Client: The target is a nucleotidyl transferase AbiEii/AbiGii toxin family protein from Curtobacterium.

Target sequence: MPAPEYVMVAIEQQIADKVAAMMERSHGGDGRSSRAKDLVDLALIAQNLPCDAGLLRDALEVQITTRGLDPFVQVDASDSIQRTFATVAKKAPDLRITWQDAVALTNRMVGPVLTGAIAAGRWDPQWGAWR

Starting minibinder: SSIEKEIKRFVEGFLESARININEDELTKKGLSIFLYLYDDDVEKYKLEKVSDDDKKFFKKEMKKALKEFEKKNQ

Folding the sequences together gives this model.
């Protein structure tokens, strides 16, 4: 089978990149505003765009391996993200959500894929659920 | 790798989940604003050119085309 051709904004790859960025050790501080934007982006994606569970798993595995991340089964928001989320989220189109709800929504999307509870399926952003 | 491929992929995914009784202009405006907001990360990260007015016109054309195809499938 041909390998998927890189498309710069393939949604599963964007999700994986933003999740991995949030989970990297952030001792450099350079991505603080960008990390809050990563959670804002994930919430926008989860509310508006479908994605494929298999492709998302593949993308997550690539990002976790490439960045050398410790294994995780859910995404967490750093204190920096928690403090800055509301300010960054004001700039997002049609997004009215707290950082707590953004984390919960993101984990509703990526958690089942990370744990292997979902191996195949399509994310339904209207219902916030896998089908 | 062209922005047109990215627009086509976004439009396809965005409309897959859209409710059909939303006004076409409102749906296009919403889709474009989300696309632009997400694409800005890629512009900064990969040093890409910003979305041009012609790209925005292409987005709107793709939305019309995709909505017409969606209506066809649901007849």
């Amino acid at each position: 089978m041909p390998a998927p051709e890189y498309v710069m904004v393939a949604i599963e790859q964007q999700i994986a990149d933003k999740v991995a960025a949030m989970m990297e050790r952030s001792h450099g501080g350079d991505g603080r505003s960008s990390r809050a934007k990563d959670l804002v982006d994930l919430a926008l994606i989860a509310q508006n765009l479908p994605c494929d569970a298999g492709l998302l798993r593949d993308a997550l595995e690539v990002q976790i391996t490439t960045r050398g991340l410790d294994p995780f089964v859910q995404v967490d928001a750093s204190d920096s993200i928690q403090r800055t989320f509301a300010t960054v989220a004001k700039k997002a189109p049609d997004l009215r959500i707290t950082w707590q709800d953004a984390v919960a929504l993101t984990n509703r999307m990526v958690g089942p894929v990370l744990t292997g509870a979902i191996a195949a399926g399509r994310w339904d952003p209207q219902w916030g659920a896998w089908r | 790798s062209s922005i047109e491929k990215e627009i086509k992929r976004f439009v396809e995914g965005f409309l897959e989940s859209a409710r059909i009784n939303i006004n076409e202009d409102e749906l296009t405006k919403k889709g474009l604003s989300i696309f632009l907001y997400l694409y800005d990360d890629d512009v900064e990260k990969y040093k890409l050119e910003k979305v041009s007015d012609d790209d925005k016109k292409f987005f709107k054309k793709e939305m019309k085309k995709a909505l017409k195809e969606f209506e066809k499938k649901n007849q």

Consultant: Every structure and outcome here comes from a predictive model, and none from a binding measurement.

Client: The first mutant is I34A/L48I. Binder Ile34, in helix 2, rests against target Asn48, while binder Leu48, in a loop, has no consistent partner. What happens?

Consultant: Predicted affinity decreases sharply, and the binder can no longer be placed reliably. Losing bulk at position 34 is a plausible cause, but the replacements are not separated.

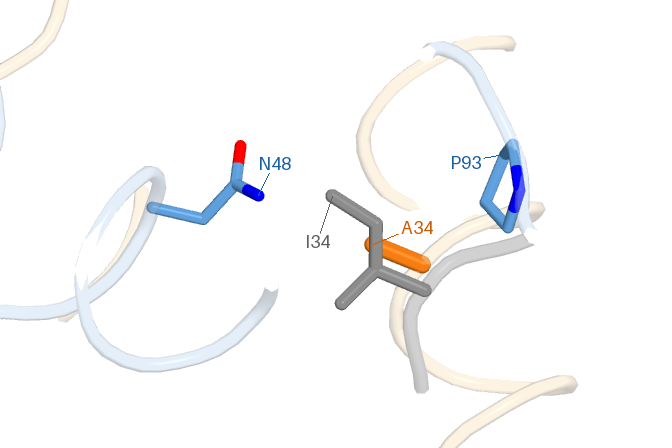
I34A is shown with the old side chain gray, the new one orange, and target Asn48 and Pro93 blue. Dashes in these pictures mark polar contacts in a single prediction; only those that persist from model to model count as bonds in the text.

Client: What about S33A? That helix 2 serine touches target Pro93.

Consultant: It is computed to be favorable and enters the parent sequence. Alanine keeps the contact, and its methyl probably suits the nonpolar proline ring better. Nearby, binder Ile34 reaches target Leu44, and binder Tyr37 trades contacts with target Lys37 and Val40 for a hydrogen bond to target Asp41.

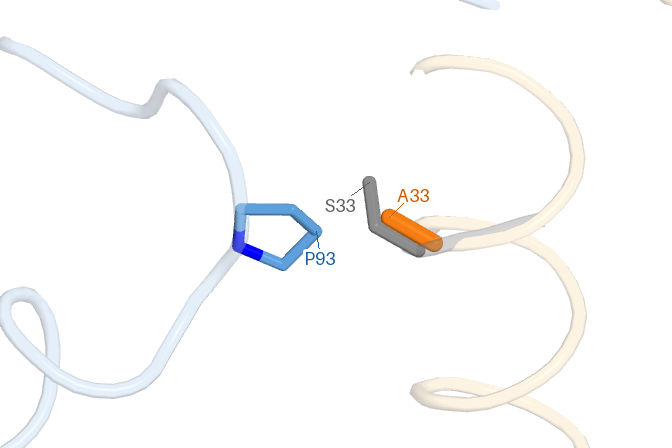
S33A is shown beside target Pro93.

Client: Binder Glu16, in helix 1, lies against target Pro50 and Arg122, forming a salt bridge with the arginine. How does E16D fare?

Consultant: Predicted affinity decreases. Aspartate keeps the salt bridge but, being a carbon shorter, loses the packing, so reach seems to matter as well as charge.

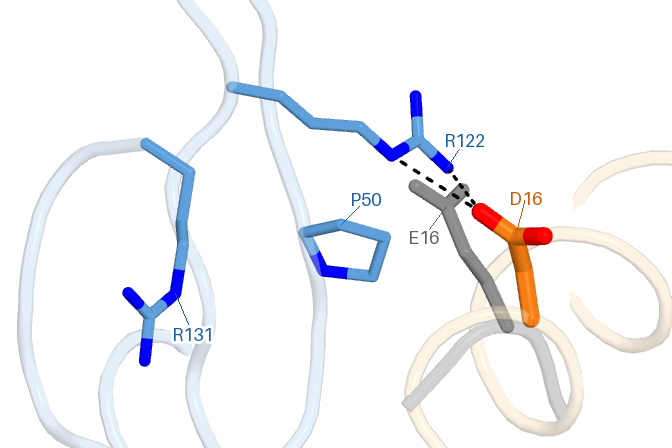
E16D is shown with target Pro50, Arg122 and Arg131.

Client: And I34L, where the isoleucine now meets target Leu44 and Asn48?

Consultant: It is computed to be unfavorable. Leucine touches the same residues, so the contacts offer no explanation; perhaps isoleucine's branching fits better.

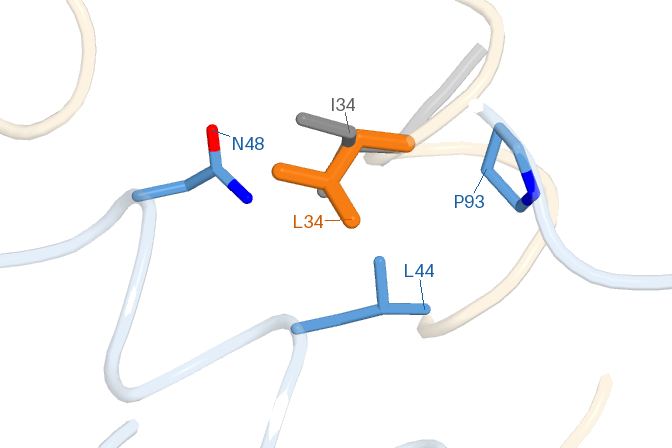
I34L is shown with target Leu44, Asn48 and Pro93.

Client: E16Y/Y37N replaces the glutamate paired with target Arg122, plus the tyrosine that bonds to target Asp41 and covers target Leu44, Ala92 and Pro93. What follows?

Consultant: Predicted affinity decreases greatly. Binder Tyr16 finds no lasting contact. Binder Asn37 hydrogen-bonds to target Asp41 and Lys37, but the ring's packing is gone, and binder Ile34 leaves target Leu44. Both replacements could contribute.

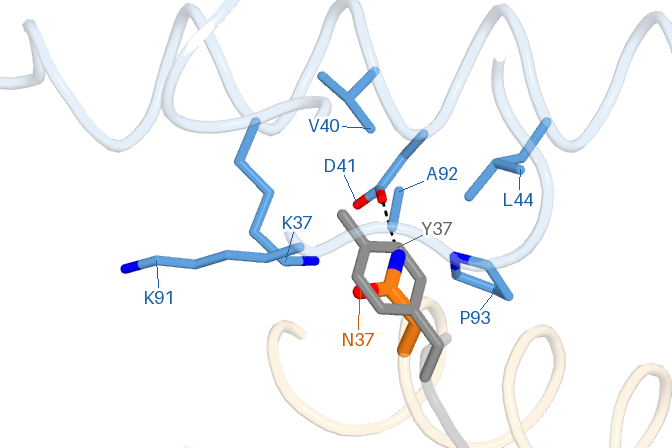
Y37N is shown with target Lys37, Asp41, Leu44, Ala92 and Pro93.

Client: What if E16R reverses the charge beside target Pro50 and Arg122?

Consultant: That is computed to be unfavorable. The new arginine still touches target Arg122, but a salt bridge gives way to neighboring positive charges, which presumably repel.

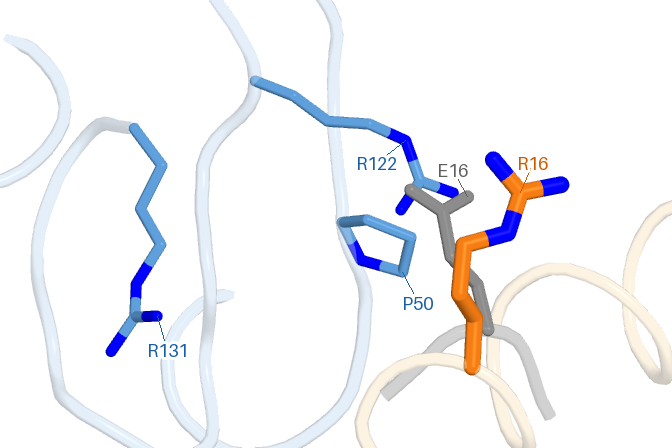
E16R is shown with target Pro50, Arg122 and Arg131.

Client: Binder Phe10, in helix 1, sits on target Leu49. What does F10Y do?

Consultant: Predicted affinity decreases. Tyrosine keeps that contact and binder Ile34 gains target Pro93, so contacts alone do not explain it. A hydroxyl may be costly in this hydrophobic spot.

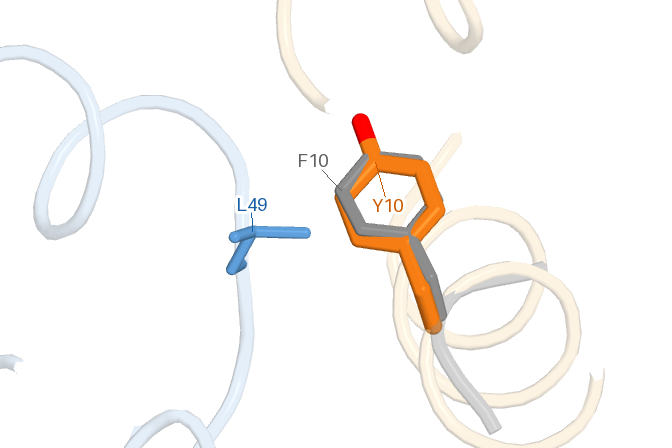
F10Y is shown beside target Leu49.

Client: And F10V/S17M, changing that ring on target Leu49 and the loop serine on target Pro125?

Consultant: The pair is computed to be strongly unfavorable. Valine still touches target Leu49, while methionine meets target Gln126. Binder Phe14 moves from target Leu49 to Asn48, and binder Glu16 loses its packing against target Arg122. The hydrophobic patch probably loosens, though neither replacement can be singled out.

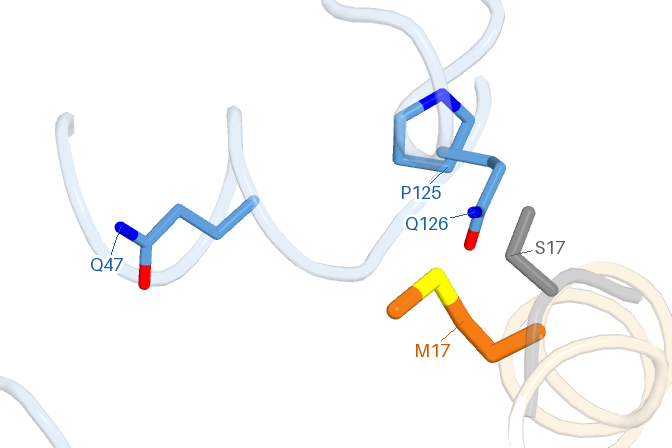
S17M is shown with target Gln47, Pro125 and Gln126, the old binder overlaid on the new pose.

Client: Next is E16W/K30E/Y46H. Binder Glu16 pairs with target Arg122, binder Lys30 bonds to target Asn48 and Asp94, and binder Tyr46 touches target Met8.

Consultant: Predicted affinity decreases steeply, and the binder sits differently. The tryptophan and histidine make no stable contact, and binder Glu30 only grazes target Asn48. Giving up salt bridges on both helices likely contributes.

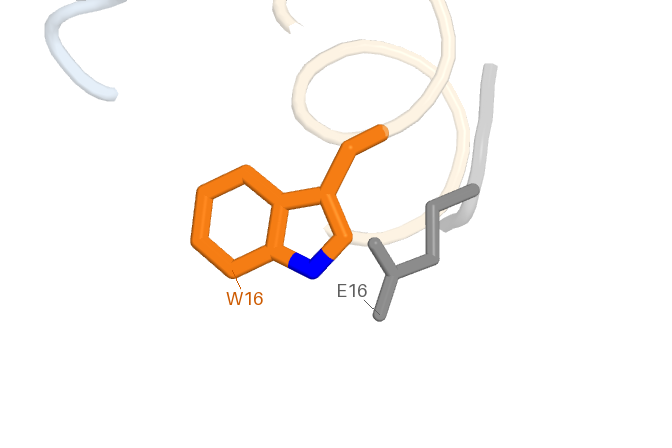
E16W is shown with the old binder overlaid on the new pose and no target residue near enough to draw.

Client: What about R9I/Y39E? Binder Arg9, in helix 1, just brushes target Ala10, and binder Tyr39, in helix 2, has no regular partner.

Consultant: This mutant is computed to be highly unfavorable, with no dependable placement. Those sparse contacts do not explain it; the shift toward negative charge or a disturbed binder fold might.

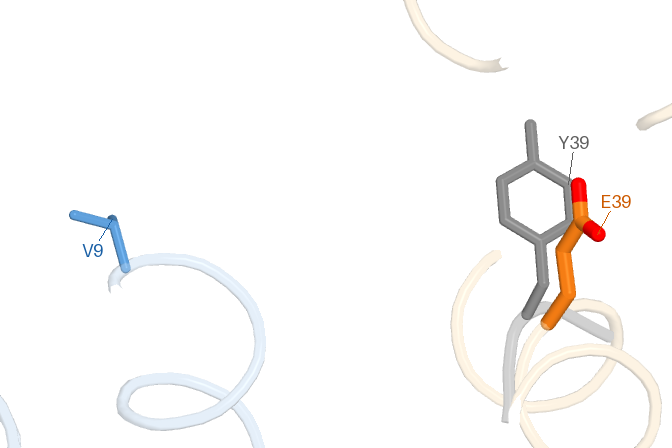
Y39E is shown with target Val9.

Client: R9E/D41S changes that arginine near target Ala10 along with binder Asp41, which forms salt bridges from helix 2 to target Lys18 and Lys37 but lies near the target's own Asp41.

Consultant: Predicted affinity decreases. Binder Glu9 has no steady partner, and binder Ser41 hydrogen-bonds to target Lys37. The lost salt bridges may outweigh any relief from repulsion, although position 9 could also matter.

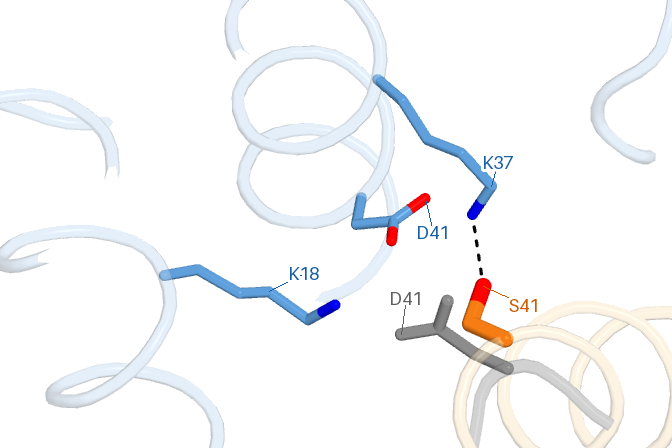
D41S is shown with target Lys18, Lys37 and Asp41.

Client: And E16A, trimming the side chain that meets target Pro50 and Arg122?

Consultant: It is computed to be unfavorable. Alanine holds neither residue. Together with the aspartate and arginine mutants, this suggests the site prefers both length and negative charge.

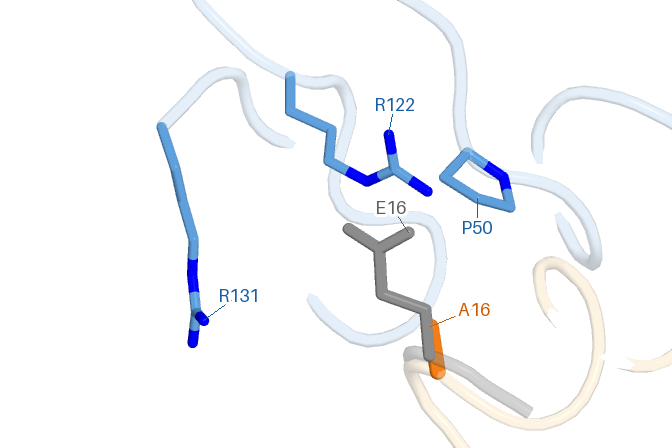
E16A is shown with target Pro50, Arg122 and Arg131.

Client: How about G13L/S17Y? Binder Gly13, in helix 1, scarcely reaches target Pro50, and binder Ser17 touches target Pro125.

Consultant: Predicted affinity increases, and both replacements join the parent sequence. Leucine settles against target Ile11 and Pro50, while tyrosine spreads over target Pro50, Arg122, Asp124 and Pro125. The larger side chains probably fill empty space, and leucine may steady the helix, but their shares are unresolved.

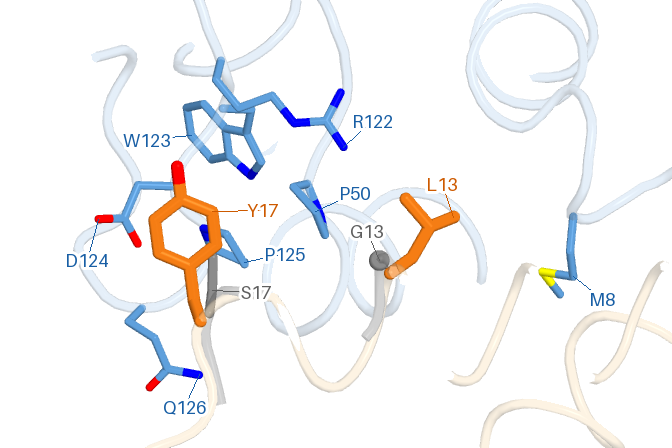
G13L/S17Y is shown with target Pro50, Arg122, Asp124 and Pro125.

Client: Then comes K5M/R9Q/Y17G. Binder Lys5, in helix 1, skims target Val9; binder Arg9 now lies on target Met8 and Val9, near Arg122; and binder Tyr17 covers the patch around target Pro125.

Consultant: The combination is computed to be very unfavorable, and the binder shifts. The methionine and glutamine lack stable contacts, the glycine only brushes target Met8, and binder Glu6 loses its hydrogen bond to that residue's backbone. Any of the replacements might be responsible.

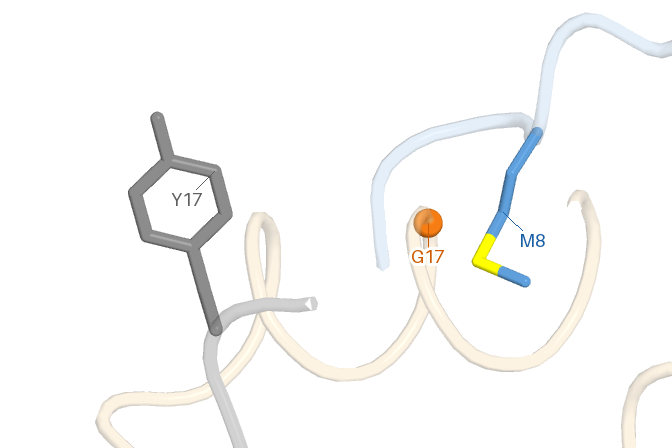
Y17G is shown with target Met8, the old binder overlaid on the new pose.

Client: What about only K5M/R9Q, at the positions beside target Met8 and Val9?

Consultant: Predicted affinity again decreases sharply, with no trustworthy pose. This pair is enough for a large loss even with binder Tyr17 present, possibly because it removes positive charge.

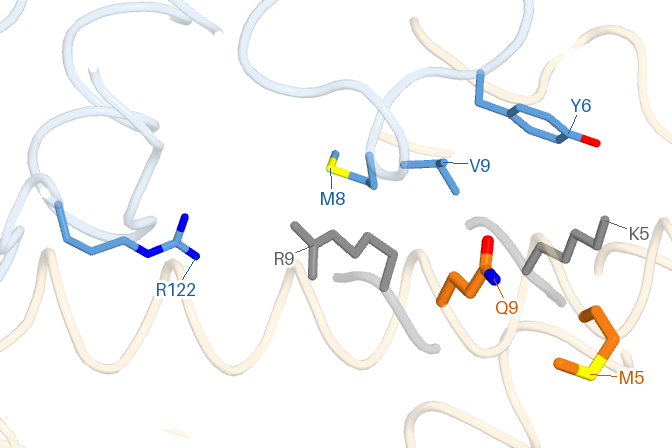
K5M/R9Q is shown overlaid on the parent's pose, with target Tyr6, Met8, Val9 and Arg122.

Client: And Y17G/R19P? It replaces the tyrosine over target Pro50 and Pro125, and a loop arginine that hardly reaches target Gln126.

Consultant: Predicted affinity is essentially unchanged, so the parent sequence stays. Glycine makes a backbone hydrogen bond with target Gln126, and proline rests against the same residue. Either these compensate for the ring, or binder Leu13 supplies much of the earlier gain.

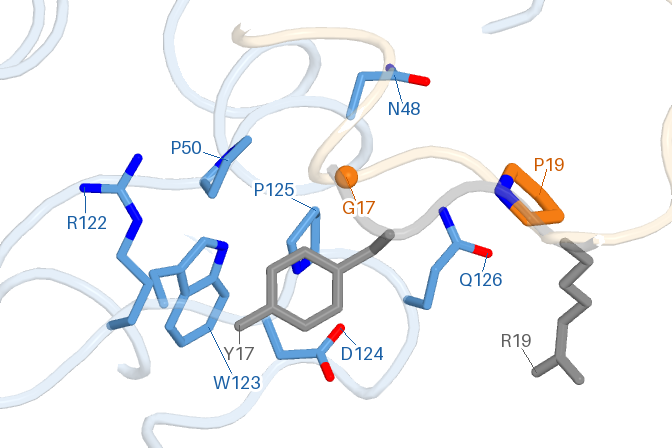
Y17G/R19P is shown with target Pro50, Arg122, Asp124, Pro125 and Gln126.

Client: What of R9Q/R19P/Y37F? Binder Arg9 touches target Met8 and Val9, binder Arg19 grazes target Gln126, and binder Tyr37 lies against target Lys37, Val40, Leu44, Lys91, Ala92 and Pro93.

Consultant: It is computed to be about neutral and is not carried forward. Phenylalanine keeps all that packing, suggesting the ring matters more than the hydroxyl. Proline meets target Gln126, and glutamine has no lasting contact. Since R9Q is tolerated here, the K5M/R9Q loss may stem from K5M or from the pairing.

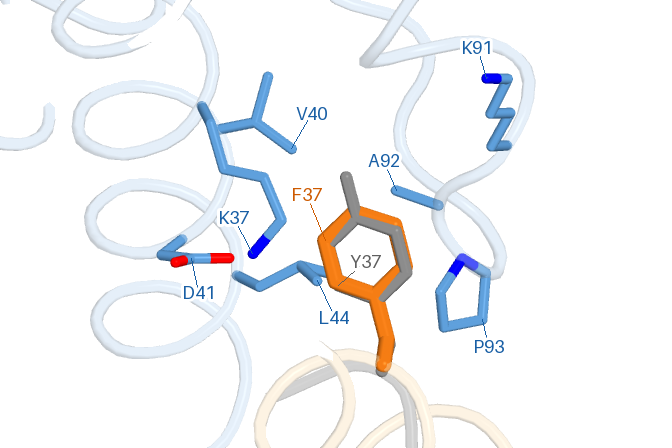
Y37F is shown with target Lys37, Val40, Leu44, Lys91, Ala92 and Pro93.

Client: And E6V/R9M/D42V? Binder Glu6, in helix 1, lies along target Tyr6 to Met8 and hydrogen-bonds to the target backbone from Val7 to Val9. Binder Arg9 touches target Met8 and Val9 near Arg122, and binder Asp42, in helix 2, touches target Val7.

Consultant: Predicted affinity increases, and this becomes the parent sequence. Binder Val6 meets target Glu5, Tyr6 and Met8, binder Met9 meets target Tyr6 and Val9, and binder Val42 lightly brushes target Pro4, Val7 and Met8. Nonpolar side chains may suit this largely hydrophobic helix enough to offset the lost hydrogen bonds, and the like charge near target Arg122 is gone. No single replacement can take the credit.

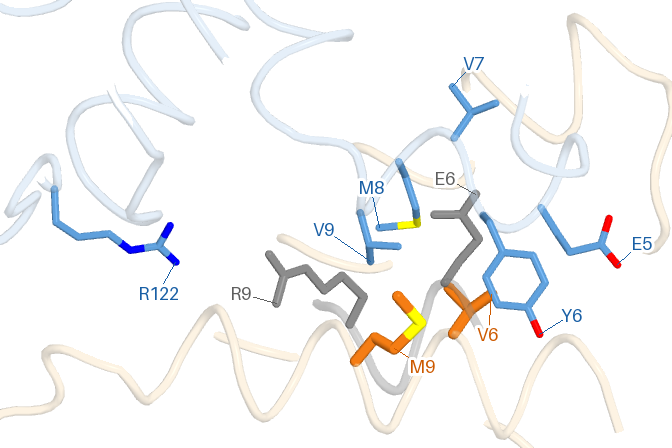
E6V/R9M is shown with target Glu5, Tyr6, Val7, Met8, Val9 and Arg122.

Client: Which design is best overall?

Consultant: The one carrying E6V/R9M/G13L/S17Y/S33A/D42V. Its predicted affinity is far above that of the start, and its interface is modelled with confidence.

Final sequence: SSIEKVIKMFVELFLEYARININEDELTKKGLAIFLYLYDDVVEKYKLEKVSDDDKKFFKKEMKKALKEFEKKNQ

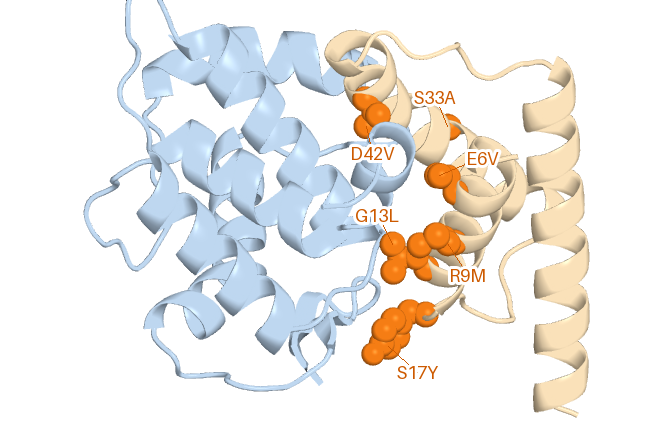
The final complex is shown with the target pale blue, the binder pale orange, and side chains that differ from the start as orange spheres.

Client: So what does this target want from a binder?

Consultant: On helix 1, the predictions favor a hydrophobic face: binder Val6, Met9, Phe10, Leu13 and Phe14 against target Tyr6, Met8, Val9, Ile11, Leu49 and Pro50. They also favor glutamate at binder position 16, long enough to touch target Pro50 while pairing with target Arg122. Binder Tyr17 covers target Pro125, though that loop accepts an alternative.

On helix 2, they favor alanine at 33 against target Pro93, isoleucine at 34 against target Leu44 and Asn48, and an aromatic ring at 37 across target Leu44, Ala92 and Pro93. Binder Asp41, facing target Lys18 and Lys37, looks worth keeping, as does binder Lys30, although the evidence for positions 30, 37 and 41 comes from combined replacements.

The predictions argue against shortening or reversing the charged side chain at binder position 16, adding a hydroxyl at 10, or changing the branching at 34. They also suggest caution with binder Lys5 and Tyr39, which make little contact yet are replaced in mutants with large computed losses.